Biochemist: The target is a lipoate--protein ligase from the TACK group of archaea, and its sequence is: MRRTSMGKTLKVEMTMNVSEGRIVNVTISGDFFAYPSETLEELELEIRGKTVEEALKIIDDYEGRVKLVGASLQDVKQLIQQAGREKPDRKSPA
The starting nanobody, numbered like the target straight along the chain, is: EVQLQESGGGLVQAGGSLRLSCAASGSISSYDFLGWYRQAPGKQREVVAVIAPGDITEYVDSVKGRFTISRDNAKNTVYLQMNSLKPEDTAVYYCNVESFSDPSRHEWGKGTLVTVSS
All we will say about structure or binding comes from a computer model's predictions; none of it has been measured at the bench.

Biochemist: Before I put E58K plus E98Q on the order sheet, tell me: does the pair, one mutation in CDR2 and one in CDR3, hurt predicted binding to the target?

Structural biologist: No, the model expects it to help, and the double variant becomes the reference. The nanobody's Glu58 packs against the target's Phe33, and Lys58 still does. Glu98 forms a salt bridge with the target's Lys67; Gln98 replaces it with a hydrogen bond and also packs on that lysine. These contacts don't show why giving up a salt bridge should pay, and the two mutations can't be credited separately.

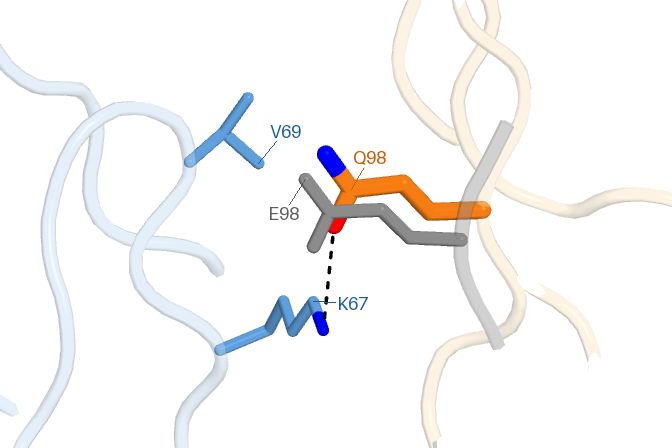
Close-up of E98Q, with the old side chain in gray, the new one in orange and the target's Lys67 and Val69 in blue. In every panel, a dashed line is a polar contact in that particular model; the discussion ignores those that don't recur across predictions.

Biochemist: Phe100 is also in CDR3. Is the effect of F100Y on predicted affinity positive, negative, or null?

Structural biologist: Negative, so the reference stays. Phe100 lies against the target's Tyr35, Gly64, Arg65 and Lys67. Tyr100 keeps Tyr35 and Lys67 and gains a hydrogen bond to the backbone of Arg65, but its packing on Gly64 and Arg65 goes. Perhaps the added hydroxyl suits a packed surface poorly, and the new hydrogen bond doesn't make up for it.

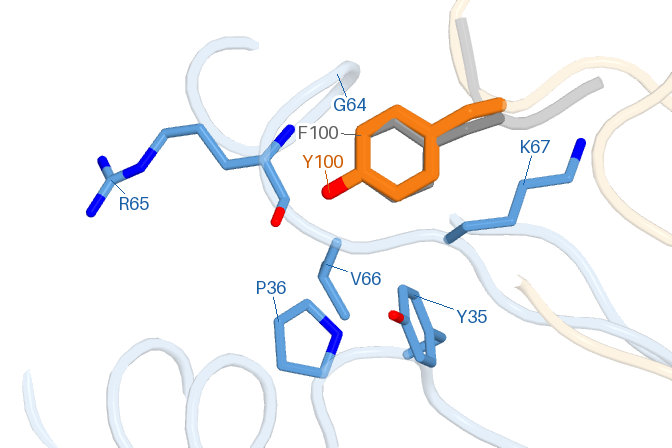
Close-up of F100Y with the target's Tyr35, Pro36, Gly64, Arg65, Val66 and Lys67.

Biochemist: Further along CDR3, is S104A predicted to be harmful or helpful?

Structural biologist: Neither, apparently; the model ranks it level with the reference, which is kept. Ser104 has no lasting contact with the target, and neither does Ala104. Swapping a small polar side chain for a small nonpolar one probably matters little where the target isn't being touched.

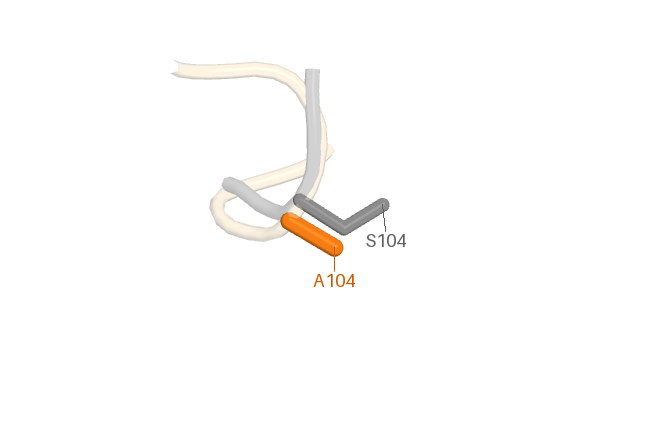
Close-up of S104A, where no target residue is near enough to be drawn.

Biochemist: Verdict on H106N, near the end of CDR3?

Structural biologist: Neutral, by prediction, and not carried forward. His106 makes no stable contact with the target, and Asn106 makes none either. One polar side chain replaces another away from the interface, which would fit the flat result.

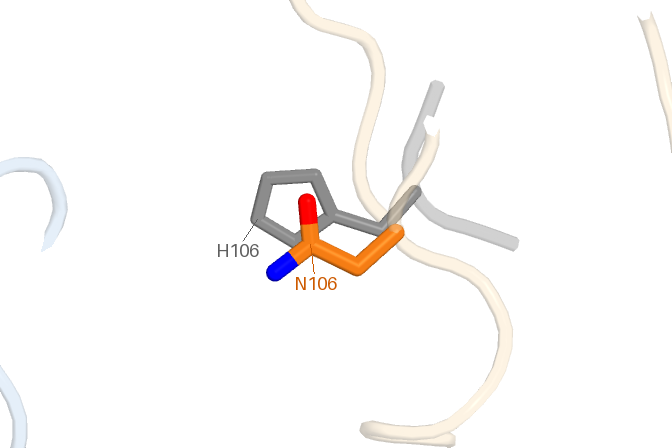
Close-up of H106N, with no target residue close enough to show.

Biochemist: Before I put S101Y on the order sheet, tell me: does a large aromatic next to Phe100 hurt predicted binding?

Structural biologist: No, it's essentially neutral, and the reference keeps its serine. Ser101 has no steady partner on the target. Tyr101 does find one, packing on Gly64, while the nanobody's Val60 picks up the target's Phe33. Glycine has no side chain to offer, so that new contact may be worth little.

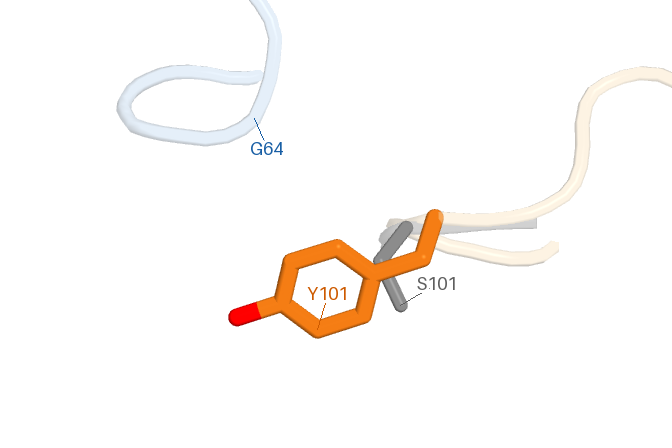
Close-up of S101Y with the target's Gly64.

Biochemist: Now a pair, F33N in CDR1 with K58I in CDR2. Is the effect on predicted affinity positive, negative, or null?

Structural biologist: Negative, and by a large margin: the model can no longer place the nanobody on the target with any confidence. In the reference, the nanobody's Phe33 packs on the target's Tyr35, Lys67 and Val69, and Lys58 packs on the target's Phe33. Polar asparagine is a doubtful stand-in for an aromatic in such a spot, but this variant can't divide the blame between the two mutations. The reference holds.

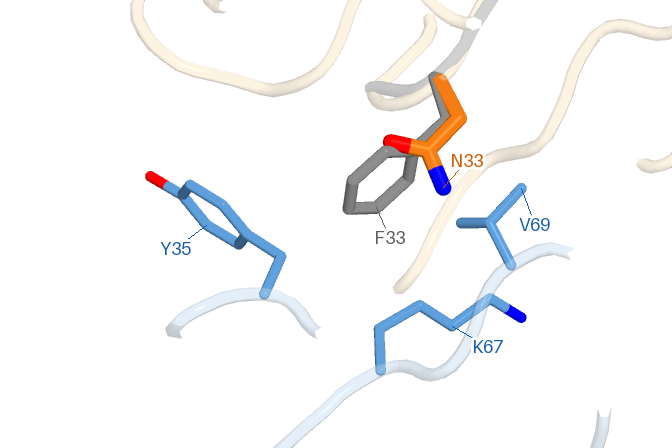
Close-up of F33N, laid onto the earlier design's pose, with the target's Tyr35, Lys67 and Val69.

Biochemist: Ala52 sits in CDR2. Is A52I harmful or helpful, as predicted?

Structural biologist: Helpful, apparently, and Ile52 joins the reference. Ala52 only grazes the target's Tyr35, and at this stage Ile52 does no more. Elsewhere, Val60 gains packing on the target's Phe33 while Phe100 lets go of Tyr35. A larger greasy side chain may suit this nonpolar neighborhood, though the contacts alone don't account for the gain.

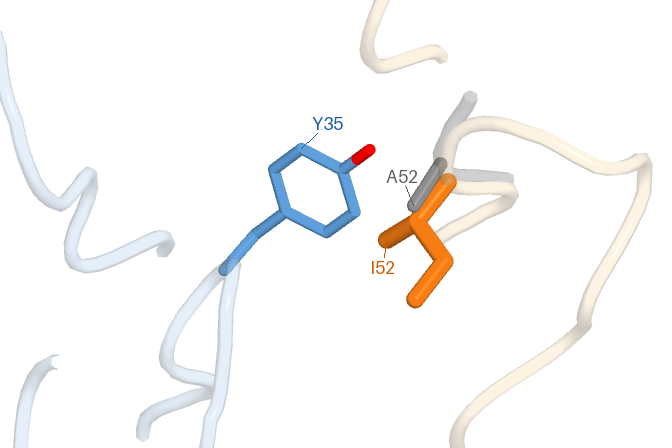
Close-up of A52I with the target's Tyr35.

Biochemist: Back to CDR1, with a single mutation this time. Verdict on F33S?

Structural biologist: Detrimental, the model says, so phenylalanine stays. Phe33 packs on the target's Tyr35, Lys67 and Val69; Ser33 just brushes Val69. Phe100 shifts onto Tyr35 and Val69 but loses Arg65, Val50 loses Val69, and Gln98 loses its hydrogen bond to Lys67. Serine is probably too small and polar to fill the aromatic's place.

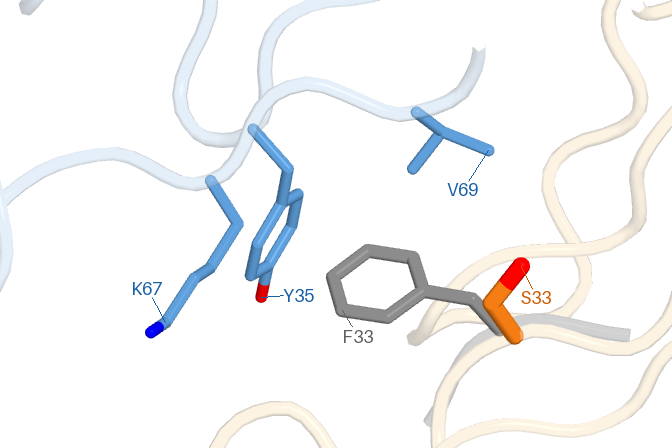
Close-up of F33S with the target's Tyr35, Lys67 and Val69.

Biochemist: Before I put T57L on the order sheet, tell me: does that CDR2 mutation hurt predicted binding?

Structural biologist: No, it's essentially neutral, and the reference is unchanged. Neither Thr57 nor Leu57 holds a steady contact with the target. Extra greasy surface probably earns little when it has nothing on the target to cover.

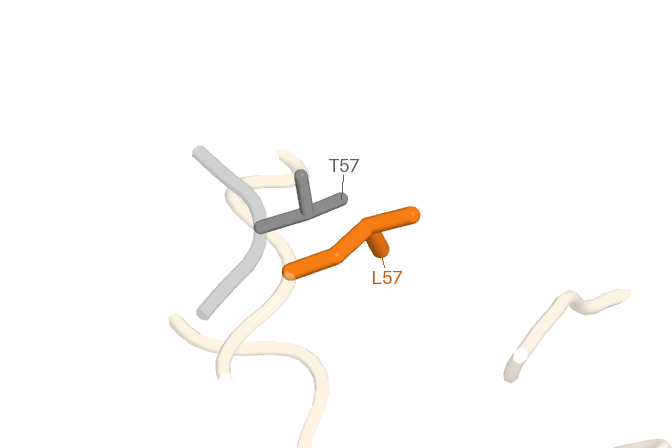
Close-up of T57L, with no target residue near enough to appear.

Biochemist: Let me return to H106N, now that the reference carries Ile52. Is its effect on predicted affinity positive, negative, or null?

Structural biologist: Positive this time, and Asn106 enters the reference. Yet the local picture is the same as before: neither His106 nor Asn106 has a lasting contact with the target. The contacts don't explain the gain. The same mutation was flat without Ile52, so the benefit may depend on background, or the ranking may simply wobble for a residue this remote.

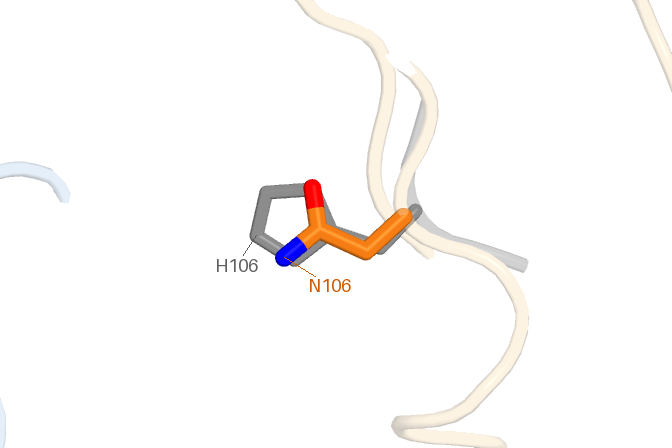
Close-up of H106N in the later reference, with no target residue close enough to draw.

Biochemist: Pro53 is beside Ile52 in CDR2. Is P53A predicted to be harmful or helpful?

Structural biologist: Harmful, apparently, and severely so; proline is retained. Pro53 packs on the target's Tyr35, whereas Ala53 has no steady contact. Ile52 moves into contact with Tyr35, but that doesn't rescue the variant. Alanine is likely too small to replace proline's nonpolar surface against the tyrosine.

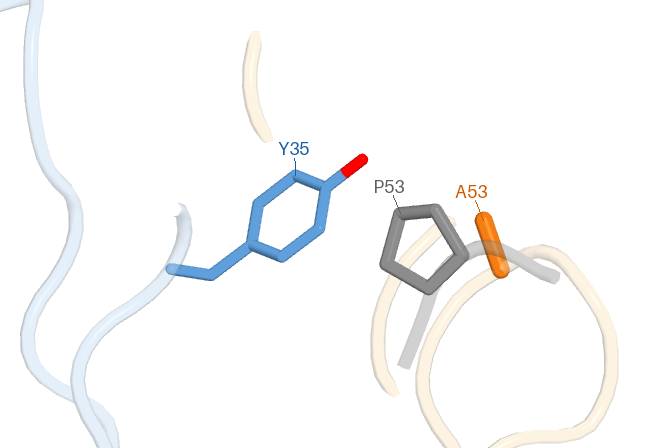
Close-up of P53A with the target's Tyr35.

Biochemist: Verdict on Q98E together with F100L, both in CDR3?

Structural biologist: Detrimental, as modelled, and neither is kept. Glu98 swaps Gln98's hydrogen bond for a salt bridge to the target's Lys67. Meanwhile Phe100, which packs on Gly64, Arg65, Val66 and Lys67, gives way to a leucine that scarcely meets Tyr35 and Lys67. The lost aromatic surface is a plausible cause, but the mutations came together, so glutamate's share is unknown.

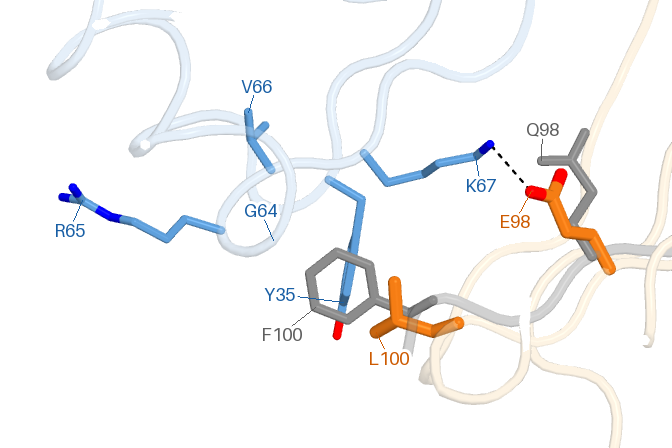
Close-up of Q98E and F100L with the target's Tyr35, Gly64, Arg65, Val66 and Lys67.

Biochemist: Before I put Y59Q on the order sheet, tell me: does losing this CDR2 tyrosine hurt predicted binding?

Structural biologist: No, it's essentially neutral, and Tyr59 stays in the reference. Tyr59 makes only marginal contact with the target's Phe33, and Gln59 makes the same. With so little riding on the side chain, trading an aromatic for a polar group probably costs little here.

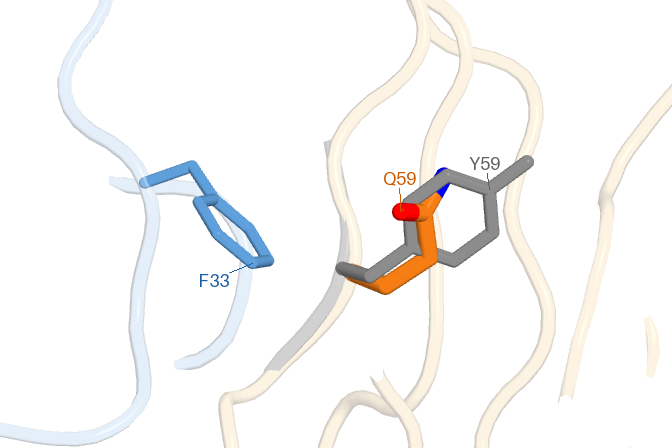
Close-up of Y59Q with the target's Phe33.

Biochemist: Is the effect of P53G on predicted affinity positive, negative, or null?

Structural biologist: Negative, and strongly, as with alanine; the reference stands. Pro53's packing on the target's Tyr35 disappears, since glycine has no side chain to supply it. Ile52 again reaches Tyr35, and again that isn't enough.

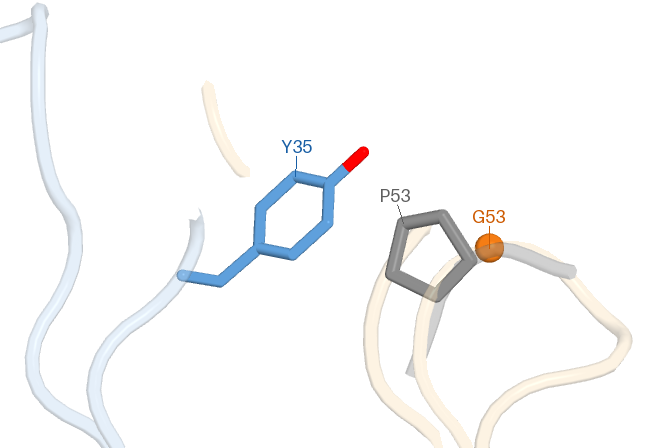
Close-up of P53G with the target's Tyr35.

Biochemist: And F100T, which puts a small polar residue in CDR3: harmful or helpful, as predicted?

Structural biologist: Harmful, apparently, and by a wide margin, so Phe100 remains. Phe100 covers the target's Gly64, Arg65, Val66 and Lys67; Thr100 keeps only Lys67. The nanobody's Val50 also loses Val69. Threonine is probably too small to cover that loop.

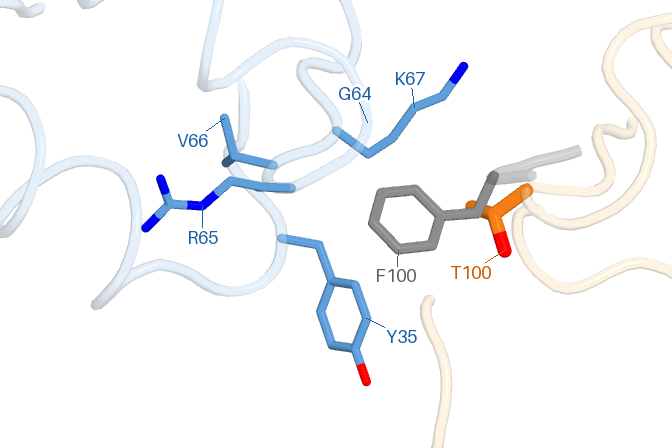
Close-up of F100T with the target's Tyr35, Gly64, Arg65, Val66 and Lys67.

Biochemist: Methionine is greasy and fairly large. Verdict on F33M in CDR1?

Structural biologist: Detrimental, with a large predicted loss, and the reference is kept. Phe33 packs on the target's Tyr35, Lys67 and Val69, while Met33 holds only Val69. Phe100 turns to Tyr35 and Val69 but gives up Gly64 and Arg65. Being nonpolar is evidently not sufficient in the model; the flat aromatic ring may be what counts.

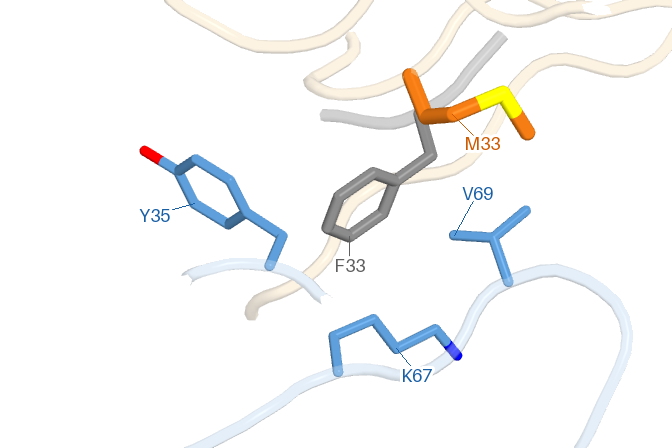
Close-up of F33M with the target's Tyr35, Lys67 and Val69.

Biochemist: Last, before I put Q98K on the order sheet, tell me: does it hurt predicted binding?

Structural biologist: Yes, binding is expected to suffer badly; the model finds no pose it trusts. Gln98 hydrogen-bonds to the target's Lys67. Lys98 would bring a second positive charge to that lysine, and repulsion is the likely problem. The reference is unchanged.

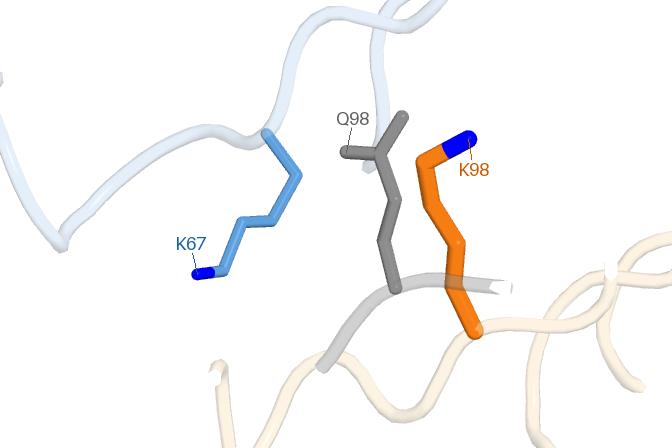
Close-up of Q98K with the target's Lys67.

Biochemist: So which design finishes best?

Structural biologist: The one carrying E58K, E98Q, A52I and H106N, which is predicted to be far better than the start. Its sequence is: EVQLQESGGGLVQAGGSLRLSCAASGSISSYDFLGWYRQAPGKQREVVAVIIPGDITKYVDSVKGRFTISRDNAKNTVYLQMNSLKPEDTAVYYCNVQSFSDPSRNEWGKGTLVTVSS

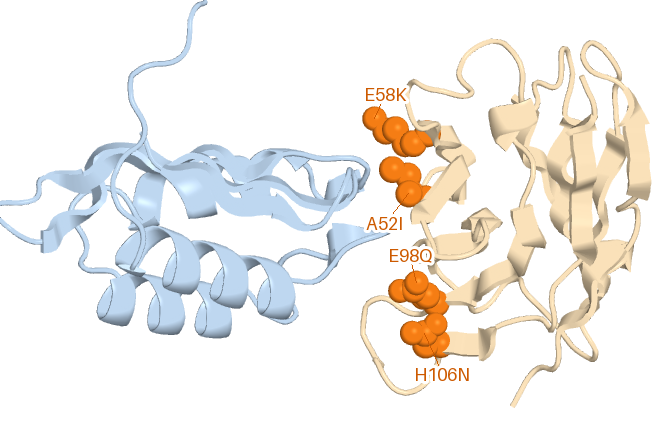
The whole final complex, with the target pale blue, the nanobody pale orange, and the side chains that differ from the start as orange spheres.

Biochemist: What does this target want from a binder?

Structural biologist: The predictions favor aromatic and nonpolar cover over the target's Phe33, Tyr35 and Val69 and the loop from Gly64 to Val66, plus a polar partner for Lys67.

On the nanobody, keep phenylalanine at 33: serine and methionine both lose in the model, as does asparagine in its pair. Keep it at 100 too, where tyrosine and threonine fall short, and leucine does in its pair. Proline at 53 matters, since neither alanine nor glycine holds Tyr35. Isoleucine at 52 is favored, but it can't replace that proline.

At 98, glutamine works and lysine should be avoided. Glutamate is unsettled, because it was only ever exchanged alongside another mutation. The same doubt covers lysine at 58. Positions 57, 59, 101 and 104 tolerate the changes tried, so they offer little leverage. Asparagine at 106 helps only in the later background, for no visible reason, so I'd lean on it least.